Editing a minibinder against a Finegoldia ATP-binding cassette domain-containing protein

The surface covered by this binder was a patchwork of loops, helical segments and a short stretch of strand, with aromatic and aliphatic side chains lying among charged ones. It belonged to an ATP-binding cassette domain-containing protein from Finegoldia, and the sequence used may represent just one domain.

Target sequence: MEKIIKLSNVSKKFGSKEIFRDLNLEIFENEIVGFVGENGIGKSVLFKIIAGLENPNVGSVEVFGIKIGKERDFAPNTGILVDSPGFIEYYDGFTNLKMLAEINDKISDNDIKSIMKKLGLDPENKTKLKNYSLGMKQKLGICQAIMENQKLIMLDEPFNALDEETNRIMINLIKSLKKEGKTILIISHQLQSLKEISDRVFIIKNQNISDFNLKNVN

Starting minibinder, 88 residues: MTKEEKEALEKYVSEKIDKGISNIDKLFDEVSELLNSDDLIVLFYILVKALVKKENVSANIAYAKVLKLIKKKISEEEFYELYKELKK

Predicted complex (target, then binder):
């Protein structure tokens, strides 16, 4: 079992607010790892640090054996959904994904349309994103995080704003991605969904991370 | 921006990123102050492609970082208009 993420003695603060203190964490390939925690900014900051979108003040971050912030700025082969994904609100959904896909030129228009349909989005819908429901924007954000065959996928609250049917589709998609050999990190407060799909779950509390037992969650 | 200017910018950005410059914010600030706002769409794609090439990173990570920098300079609507002109 290969270690793909290693945080060593990571500390992070914004001004006087300490987010992490001496954090150590290891994630292995082909895991679904859930993260829960109290209200606050620590959960999303963890994903940003792993991706290279935020730098720790102290410590080191390795992803796929590469030191982030030293050897490379960003985690390789990683799809991420944190915060707003940087979509342009005056474009439709397909055009937003096409702008991203043009950067690598690895996938076709039909590949983009296929992933949109899988998540219940109509690729021919010309509605501007500013008129999308929160659920539609969430689905589009997941499309962009997975559409280019990324090996590491990090999703911040992927179950938010989804109805029950779409939530089931998302759970099945995540299980399918693991079957394909992907490693998936998920922040969610929906404990039943995490219980169904996660191999391990951690709780973010007291500026650190520890194991969280979901067996006793109703 | 002329073809020669674009090629010189591409080479400059690529060299800075290849040499392990980890502070893309500083590179963006330096270069963007030398450009007309109409050329920011060109800088956007040059920076994103250079990061993707050097980092072997998923495009959405590089895209998100550079778009955040662009939004410090121009609005989403202005960026959209530049994109439309580029695609003509």
């Amino acid at each position: 079992m290969e270690k793909i993420i290693k945080l060593s003695n990571v500390s992070k603060k914004f001004g006087s607010k300490e987010i992490f203190r001496d954090l150590n964490l290891e994630i292995f390939e082909n895991e679904i790892v859930g993260f829960v925690g109290e209200n606050g900014i620590g959960k999303s900051v963890l994903f940003k640090i792993i991706a290279g979108l935020e730098n720790p003040n102290v410590g080191s971050v390795e992803v796929f054996g590469i030191k982030i912030g030293k050897e490379r700025d960003f985690a390789p082969n990683t799809g991420i959904l944190v915060d707003s994904p940087g979509f342009i609100e005056y474009y439709d959904g397909f055009t937003n994904l096409k702008m991203l896909a043009e950067i690598n030129d690895k996938i076709s228009d039909n590949d983009i349309k296929s992933i949109m349909k899988k998540l219940g989005l109509d690729p021919e819908n010309k509605t501007k994103l500013k008129n999308y429901s929160l659920g539609m924007k969430q689905k589009l954000g997941i499309c962009q995080a997975i559409m280019e065959n990324q090996k590491l996928i990090m999703l911040d609250e992927p179950f938010n704003a989804l109805d029950e049917e779409t939530n089931r589709i998302m759970i099945n998609l995540i299980k399918s991605l693991k079957k394909e050999g992907k490693t998936i990190l998920i922040i969610s407060h929906q404990l039943q969904s995490l219980k169904e799909i996660s191999d391990r779950v951690f709780i973010i509390k007291n500026q650190n991370i520890s194991d969280f037992n979901l067996k006793n969650v109703n | 921006m002329t073809k020669e200017e674009k090629e010189a910018l591409e080479k400059y950005v690529s060299e800075k990123i290849d040499k392990g410059i980890s502070n893309i914010d500083k590179l963006f600030d330096e270069v963007s102050e030398l450009l007309n706002s109409d050329d920011l769409i060109v800088l956007f794609y040059i920076l994103v492609k250079a990061l993707v090439k050097k980092e072997n990173v998923s495009a959405n990570i590089a895209y998100a970082k550079v778009l955040k920098l662009i939004k410090k300079k121009i609005s989403e609507e202005e960026f959209y208009e530049l994109y439309k002109e580029l695609k003509k």

Structures and binding outcomes alike were predictions, with no experimental measurement behind them. A script chose the edits, and each candidate was built on and compared with the best design so far, called the baseline. Every edit refers to a binder position.

1. S58T changed a loop serine that lay against target Thr78 and hydrogen-bonded to its backbone. The predicted call for S58T was that binding stayed flat, and the baseline stood. Thr58 kept the hydrogen bond and now touched target Asn77 and Gln150. Serine and threonine both carry a hydroxyl, which probably let either do the same job.

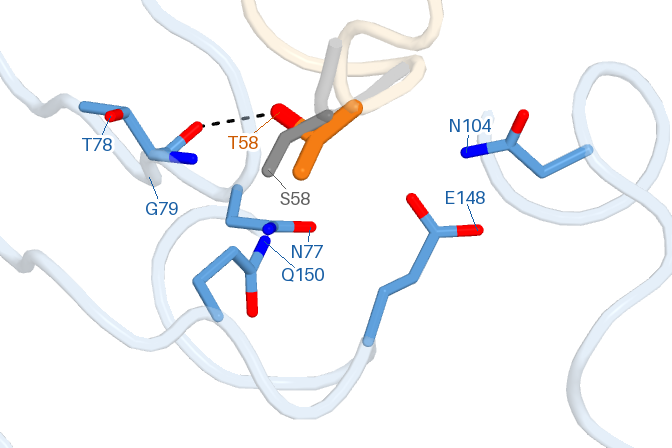
The S58T edit, with the old side chain in gray, the new one in orange, and target Asn77, Thr78, Gly79, Asn104, Glu148 and Gln150 in blue. Only one of the repeated predictions is pictured each time, with dashes for its possible hydrogen bonds; only those that persist from model to model count as bonds in the text.

2. N56Q lengthened a loop asparagine that only grazed target Pro76 and Asn77. Following N56Q, the binder was predicted to bind about as strongly as before, so the edit was dropped. Gln56 reached target Arg72 and hydrogen-bonded to it. A surface hydrogen bond must compete with water, which may explain why this one brought no clear benefit.

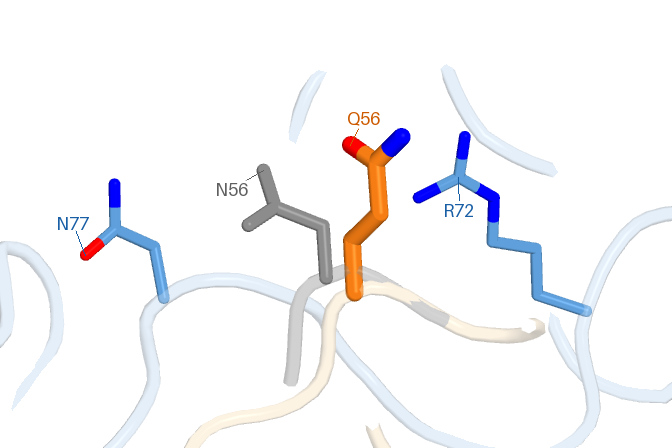
The N56Q edit beside target Arg72 and Asn77.

3. E55A/E76K replaced two glutamates. Glu55, in helix 3, touched target Arg72 and Asp73, bonding to the backbone of Asp73 while sitting near its negative charge; Glu76, in helix 5, brushed target Phe87 and Glu89. The variant was essentially no different from the baseline in predicted binding and was set aside. Ala55 had no lasting contact, and Lys76 only skimmed target Glu89. Relief of charge repulsion may have offset the lost contacts, although the two edits were not separated.

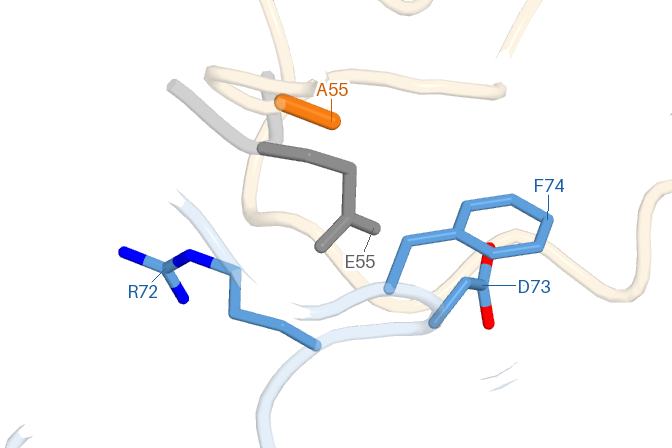
The E55A edit with target Arg72, Asp73 and Phe74.

4. Y80F removed the hydroxyl from a helix 5 tyrosine resting on target Ile88 and Tyr91. With Y80F, the binder was expected to bind as before, and the baseline was unchanged. Phe80 lay against target Tyr90 and Tyr91, so an aromatic contact persisted, and the hydroxyl seemed to have contributed little.

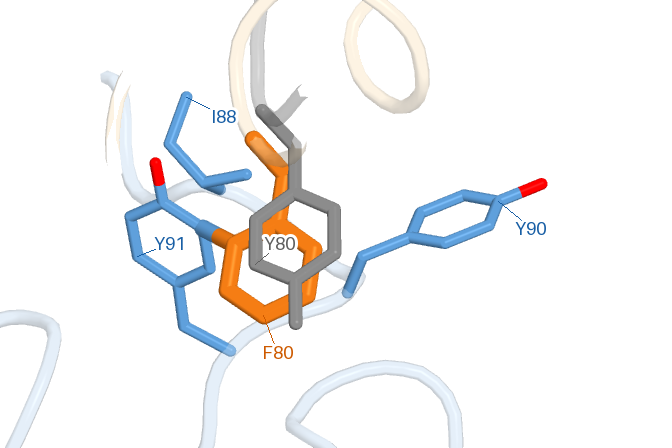
The Y80F edit with target Ile88, Tyr90 and Tyr91.

5. Y80K exchanged that same tyrosine, with its contacts to target Ile88 and Tyr91, for a flexible, positively charged lysine. Introducing Y80K greatly increased predicted affinity, and this candidate became the baseline. Lys80 itself held no steady contact, but the binder shifted: its Ile21 met target Asp73 and Phe74, while its Val57 left Phe74 and its Ala59 left target Ile103. Lysine may have favored a better overall placement, though the local contacts did not explain the gain.

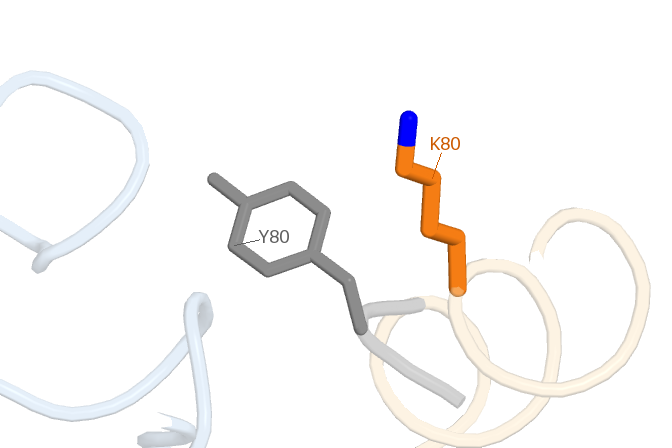
The Y80K edit, with the old binder laid onto the new pose and no target residue near enough to draw.

6. A59L/E85Q altered Ala59 in helix 4, which touched target Leu100 and bonded through its backbone to target Glu148, and Glu85 in helix 5, which had no regular target partner. The predicted call was that binding went sharply down, and neither edit was kept. The binder could no longer be placed reliably on the target. Leucine may have been too bulky for the space around Ala59, but an effect of E85Q could not be excluded.

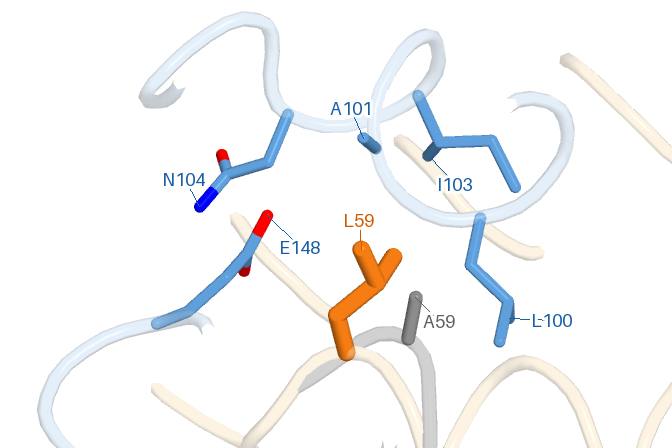
The A59L edit with target Leu100, Ala101, Ile103, Asn104 and Glu148.

7. N56G/V57S changed neighboring loop residues: Asn56 lightly touched target Arg72, and the backbone of Val57 bonded to target Asn104. Following N56G/V57S, the binder was predicted to bind far more strongly, and both edits joined Y80K in the baseline. The Gly56 backbone bonded to target Arg72, while Ser57 lay against target Phe74 and bonded to its backbone. The binder shifted again, bringing its Ile21 to target Lys70 and its Ser22 and Ile24 to target Asp73. Glycine's backbone freedom and serine's small polar side chain plausibly let the two loops fit together, but neither edit could be credited alone.

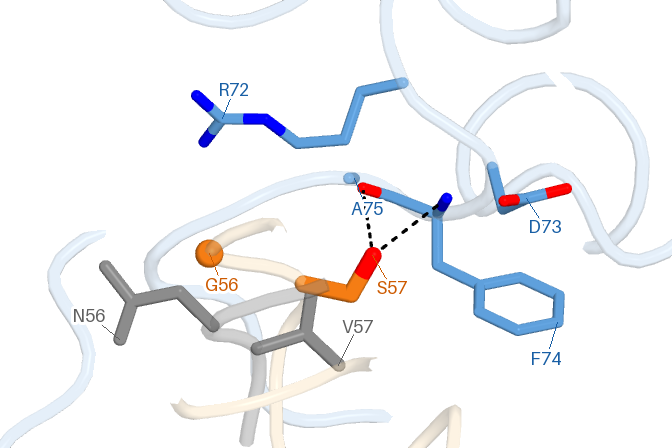
The N56G/V57S edits with target Arg72, Asp73, Phe74 and Ala75.

8. E55Q neutralized the glutamate that touched and hydrogen-bonded to target Arg72 and Asp73, close to the latter's negative charge. The E55Q variant was about equal to the baseline in predicted binding and was not adopted. Gln55 preserved those contacts and added a hydrogen bond to the Asp73 side chain. The apparent repulsion had probably cost little, perhaps because water screened it.

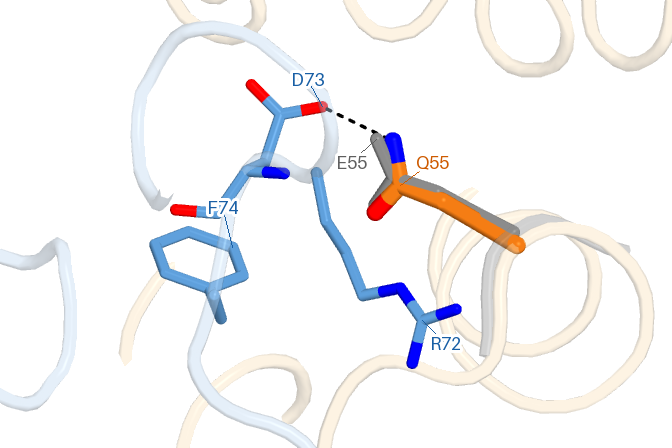
The E55Q edit with target Arg72, Asp73 and Phe74.

9. V48A trimmed a helix 3 valine that pressed against target Ile103. Carrying V48A, the binder was predicted to bind much less readily, so valine stayed. Ala48 still reached Ile103, but binder Leu51 lost target Asp73, and binder Lys53 lost both its packing and its hydrogen bond with target Asn104. Valine's branched bulk probably helped seat helix 3 so that its other residues could engage.

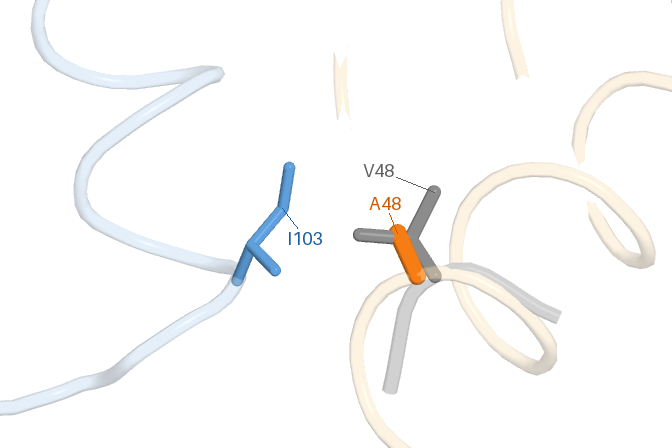
The V48A edit next to target Ile103.

10. I24V/E55Q shortened Ile24 in helix 2, which touched target Asp73, and again neutralized Glu55 beside target Arg72 and Asp73. The call for this pair was flat predicted binding, leaving the baseline in place. Val24 touched both Asp73 and Phe74 of the target, and Gln55 made its extra bond to Asp73, while binder Ile21 lost target Lys70. These small rearrangements seemed either to cancel or to matter little.

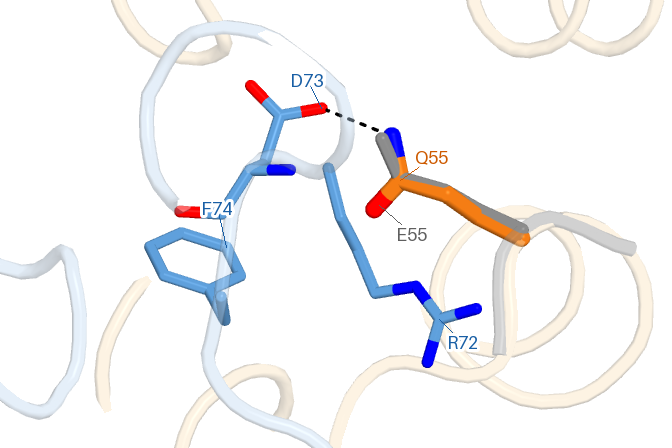
The E55Q edit of this pair, with target Arg72, Asp73 and Phe74.

11. I24V, now alone, removed one carbon from the isoleucine lying against target Asp73. Following I24V, modelled binding was about as strong as before, and the edit was not retained. Val24 again contacted target Asp73 and Phe74. The position apparently accepted either branched aliphatic residue, and an additional neighbor did not imply a better design.

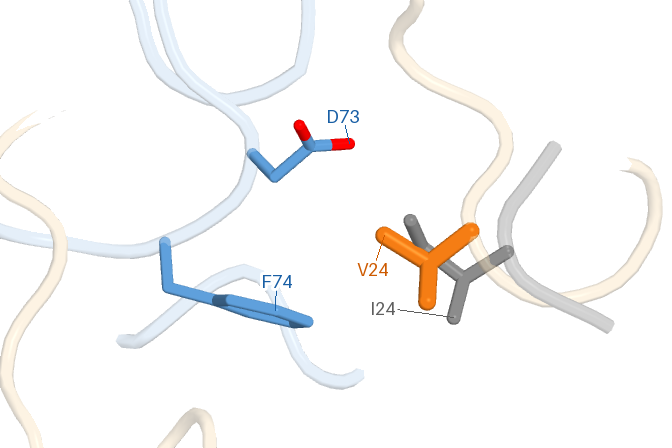
The I24V edit with target Asp73 and Phe74.

12. E55Q/E77K combined the edit beside target Arg72 and Asp73 with a charge reversal at Glu77, a helix 5 residue that touched and hydrogen-bonded to target Tyr90. The variant was much like the baseline in computed binding, and neither edit went forward. Gln55 behaved as before, while Lys77 stayed against Tyr90 without the hydrogen bond. Since E55Q alone had been neutral, that bond was probably dispensable.

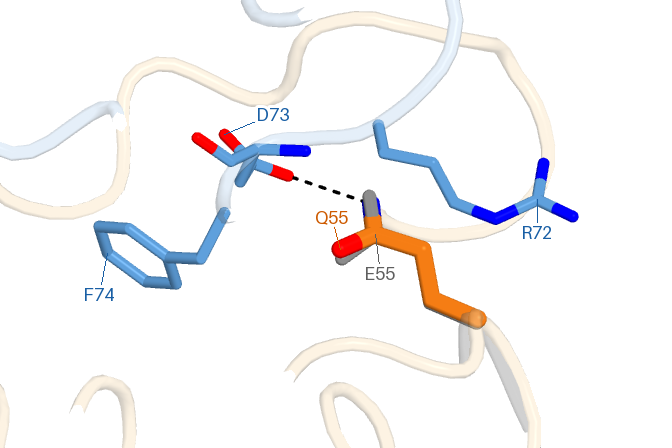
The E55Q edit of E55Q/E77K, with target Arg72, Asp73 and Phe74.

13. L82F put an aromatic ring in place of a helix 5 leucine that had no persistent contact with the target. With L82F, the binder was expected to bind far less readily, and the edit was discarded. No trustworthy bound arrangement emerged, so interface contacts offered no explanation. One possibility was that the larger, stiffer side chain disturbed packing among the binder's own helices.

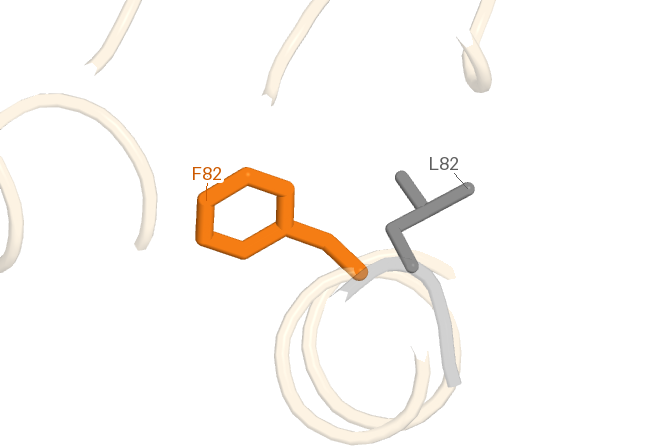
The L82F variant laid onto the earlier design's pose, with no target residue near enough to draw.

14. I21A/S57T changed two loop residues. Ile21 lay along target Gly69, Lys70, Glu71 and Arg72, and Ser57 touched target Phe74 and bonded to its backbone. Introducing the pair greatly decreased predicted affinity, and the baseline stood. Ala21 reached only Gly69 and Lys70, while Thr57 touched Phe74 without the hydrogen bond. Binder Leu51 and Lys53 also parted from target Asp73 and Asn104, respectively. Lost bulk at position 21, an awkward methyl group at 57, or both could have been responsible.

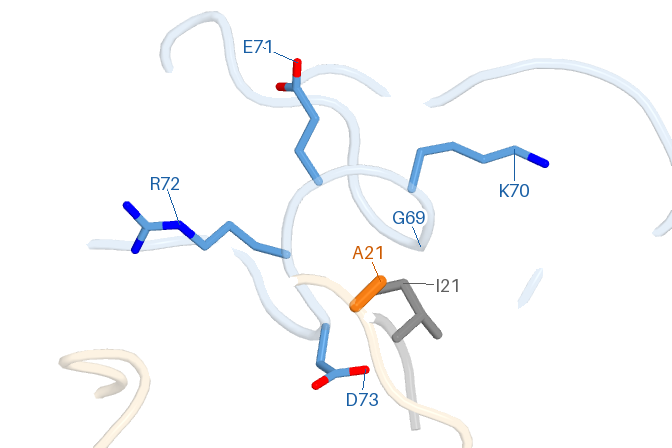
The I21A edit with target Gly69, Lys70, Glu71, Arg72 and Asp73.

15. I61Y enlarged a helix 4 isoleucine nestled among target Ala51, Leu53, Phe74, Thr78 and Ile80. The predicted call for I61Y was that binding fell steeply, so isoleucine remained. The variant could not be positioned on the target with confidence. This largely hydrophobic pocket probably had neither room for the ring nor a suitable partner for its hydroxyl.

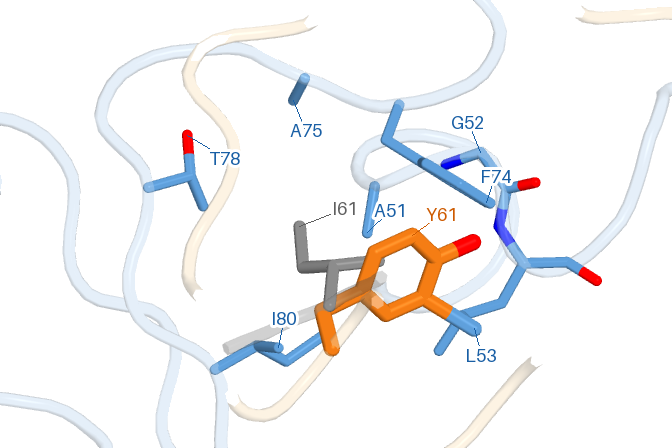
The I61Y edit among target Ala51, Gly52, Leu53, Phe74, Ala75, Thr78 and Ile80.

16. E77D/K80Y shortened the glutamate bonded to target Tyr90 and restored the original tyrosine at position 80. In this baseline, Lys80 lay against target Tyr90 and Tyr91, bonded through its backbone to Tyr91, and sat near the like charge of target Lys128. Following E77D/K80Y, the binder was predicted to bind far more weakly, and both edits were dropped. The new residues kept the ring contacts but lost both hydrogen bonds, and binder Leu51 and Lys53 again left target Asp73 and Asn104. A penalty for tyrosine would agree with candidate 5, although E77D may have contributed.

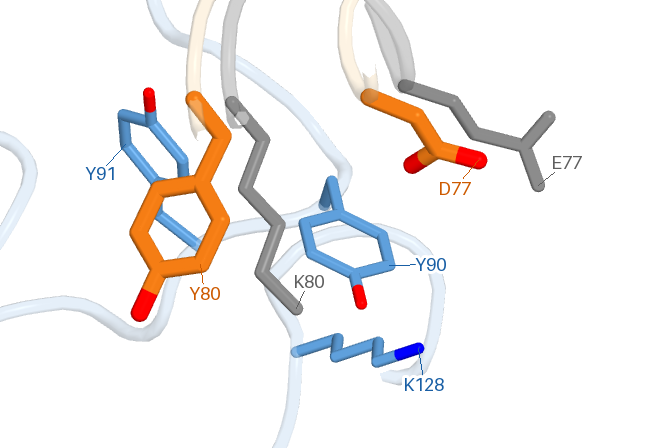
The E77D/K80Y edits with target Tyr90, Tyr91 and Lys128.

17. K80Q placed a neutral amide where lysine met target Tyr90 and Tyr91, near target Lys128. The K80Q variant was a weaker predicted binder than the baseline and was not kept. Gln80 retained both ring contacts and the backbone hydrogen bond while removing the like-charge pairing, so the contacts did not account for the decline. Lysine's longer chain or positive charge may have suited this aromatic patch better than the neutral residues tried.

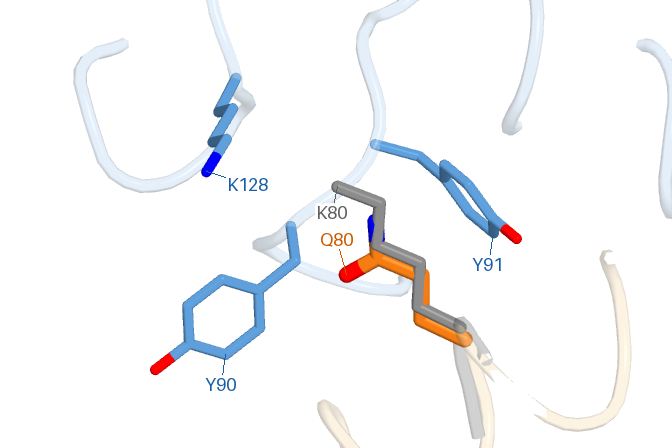
The K80Q edit with target Tyr90, Tyr91 and Lys128.

The best design overall was candidate 7, carrying N56G/V57S/Y80K. Its interface was modelled with confidence, and its predicted binding was far better than that of the starting design.

Final sequence: MTKEEKEALEKYVSEKIDKGISNIDKLFDEVSELLNSDDLIVLFYILVKALVKKEGSSANIAYAKVLKLIKKKISEEEFKELYKELKK

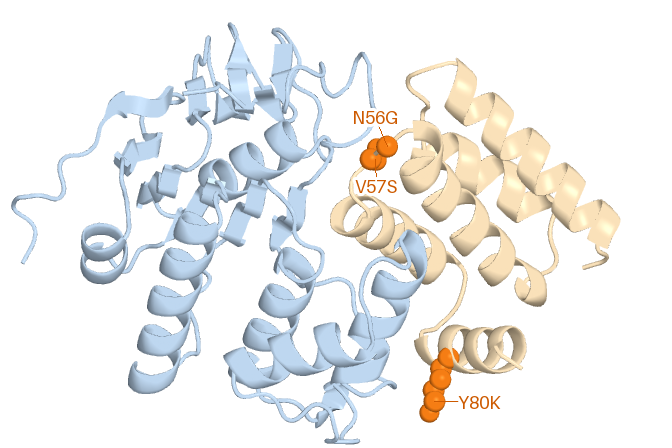
The whole final complex, with the target in pale blue, the binder in pale orange and the side chains that differ from the start as orange spheres.

Against this target, the predictions favored hydrophobic side chains of closely matched size: binder Ile61 in the pocket lined by target Leu53, Phe74 and Ile80, and binder Val48 against target Ile103. Along the target loop from Gly69 to Phe74, they favored the compact binder pair Gly56 and Ser57, probably supported by a bulky aliphatic residue at position 21. At binder position 80, facing target Tyr90 and Tyr91, lysine was the best residue tried. Binder Asn60 bonded to target Ile80 and Gln144, and binder Lys87 formed a salt bridge with target Glu102, but neither was tested by an edit.

The predictions tolerated conservative edits at binder positions 24, 55 and 58, yet gave no reward merely for adding a surface hydrogen bond or removing a nearby like charge. They argued against alanine at 48, aromatic rings at 61 or 82, and giving up Lys80. Less certainly, because the edits came in pairs, they also favored keeping position 59 small and leaving Ile21 and Ser57 intact.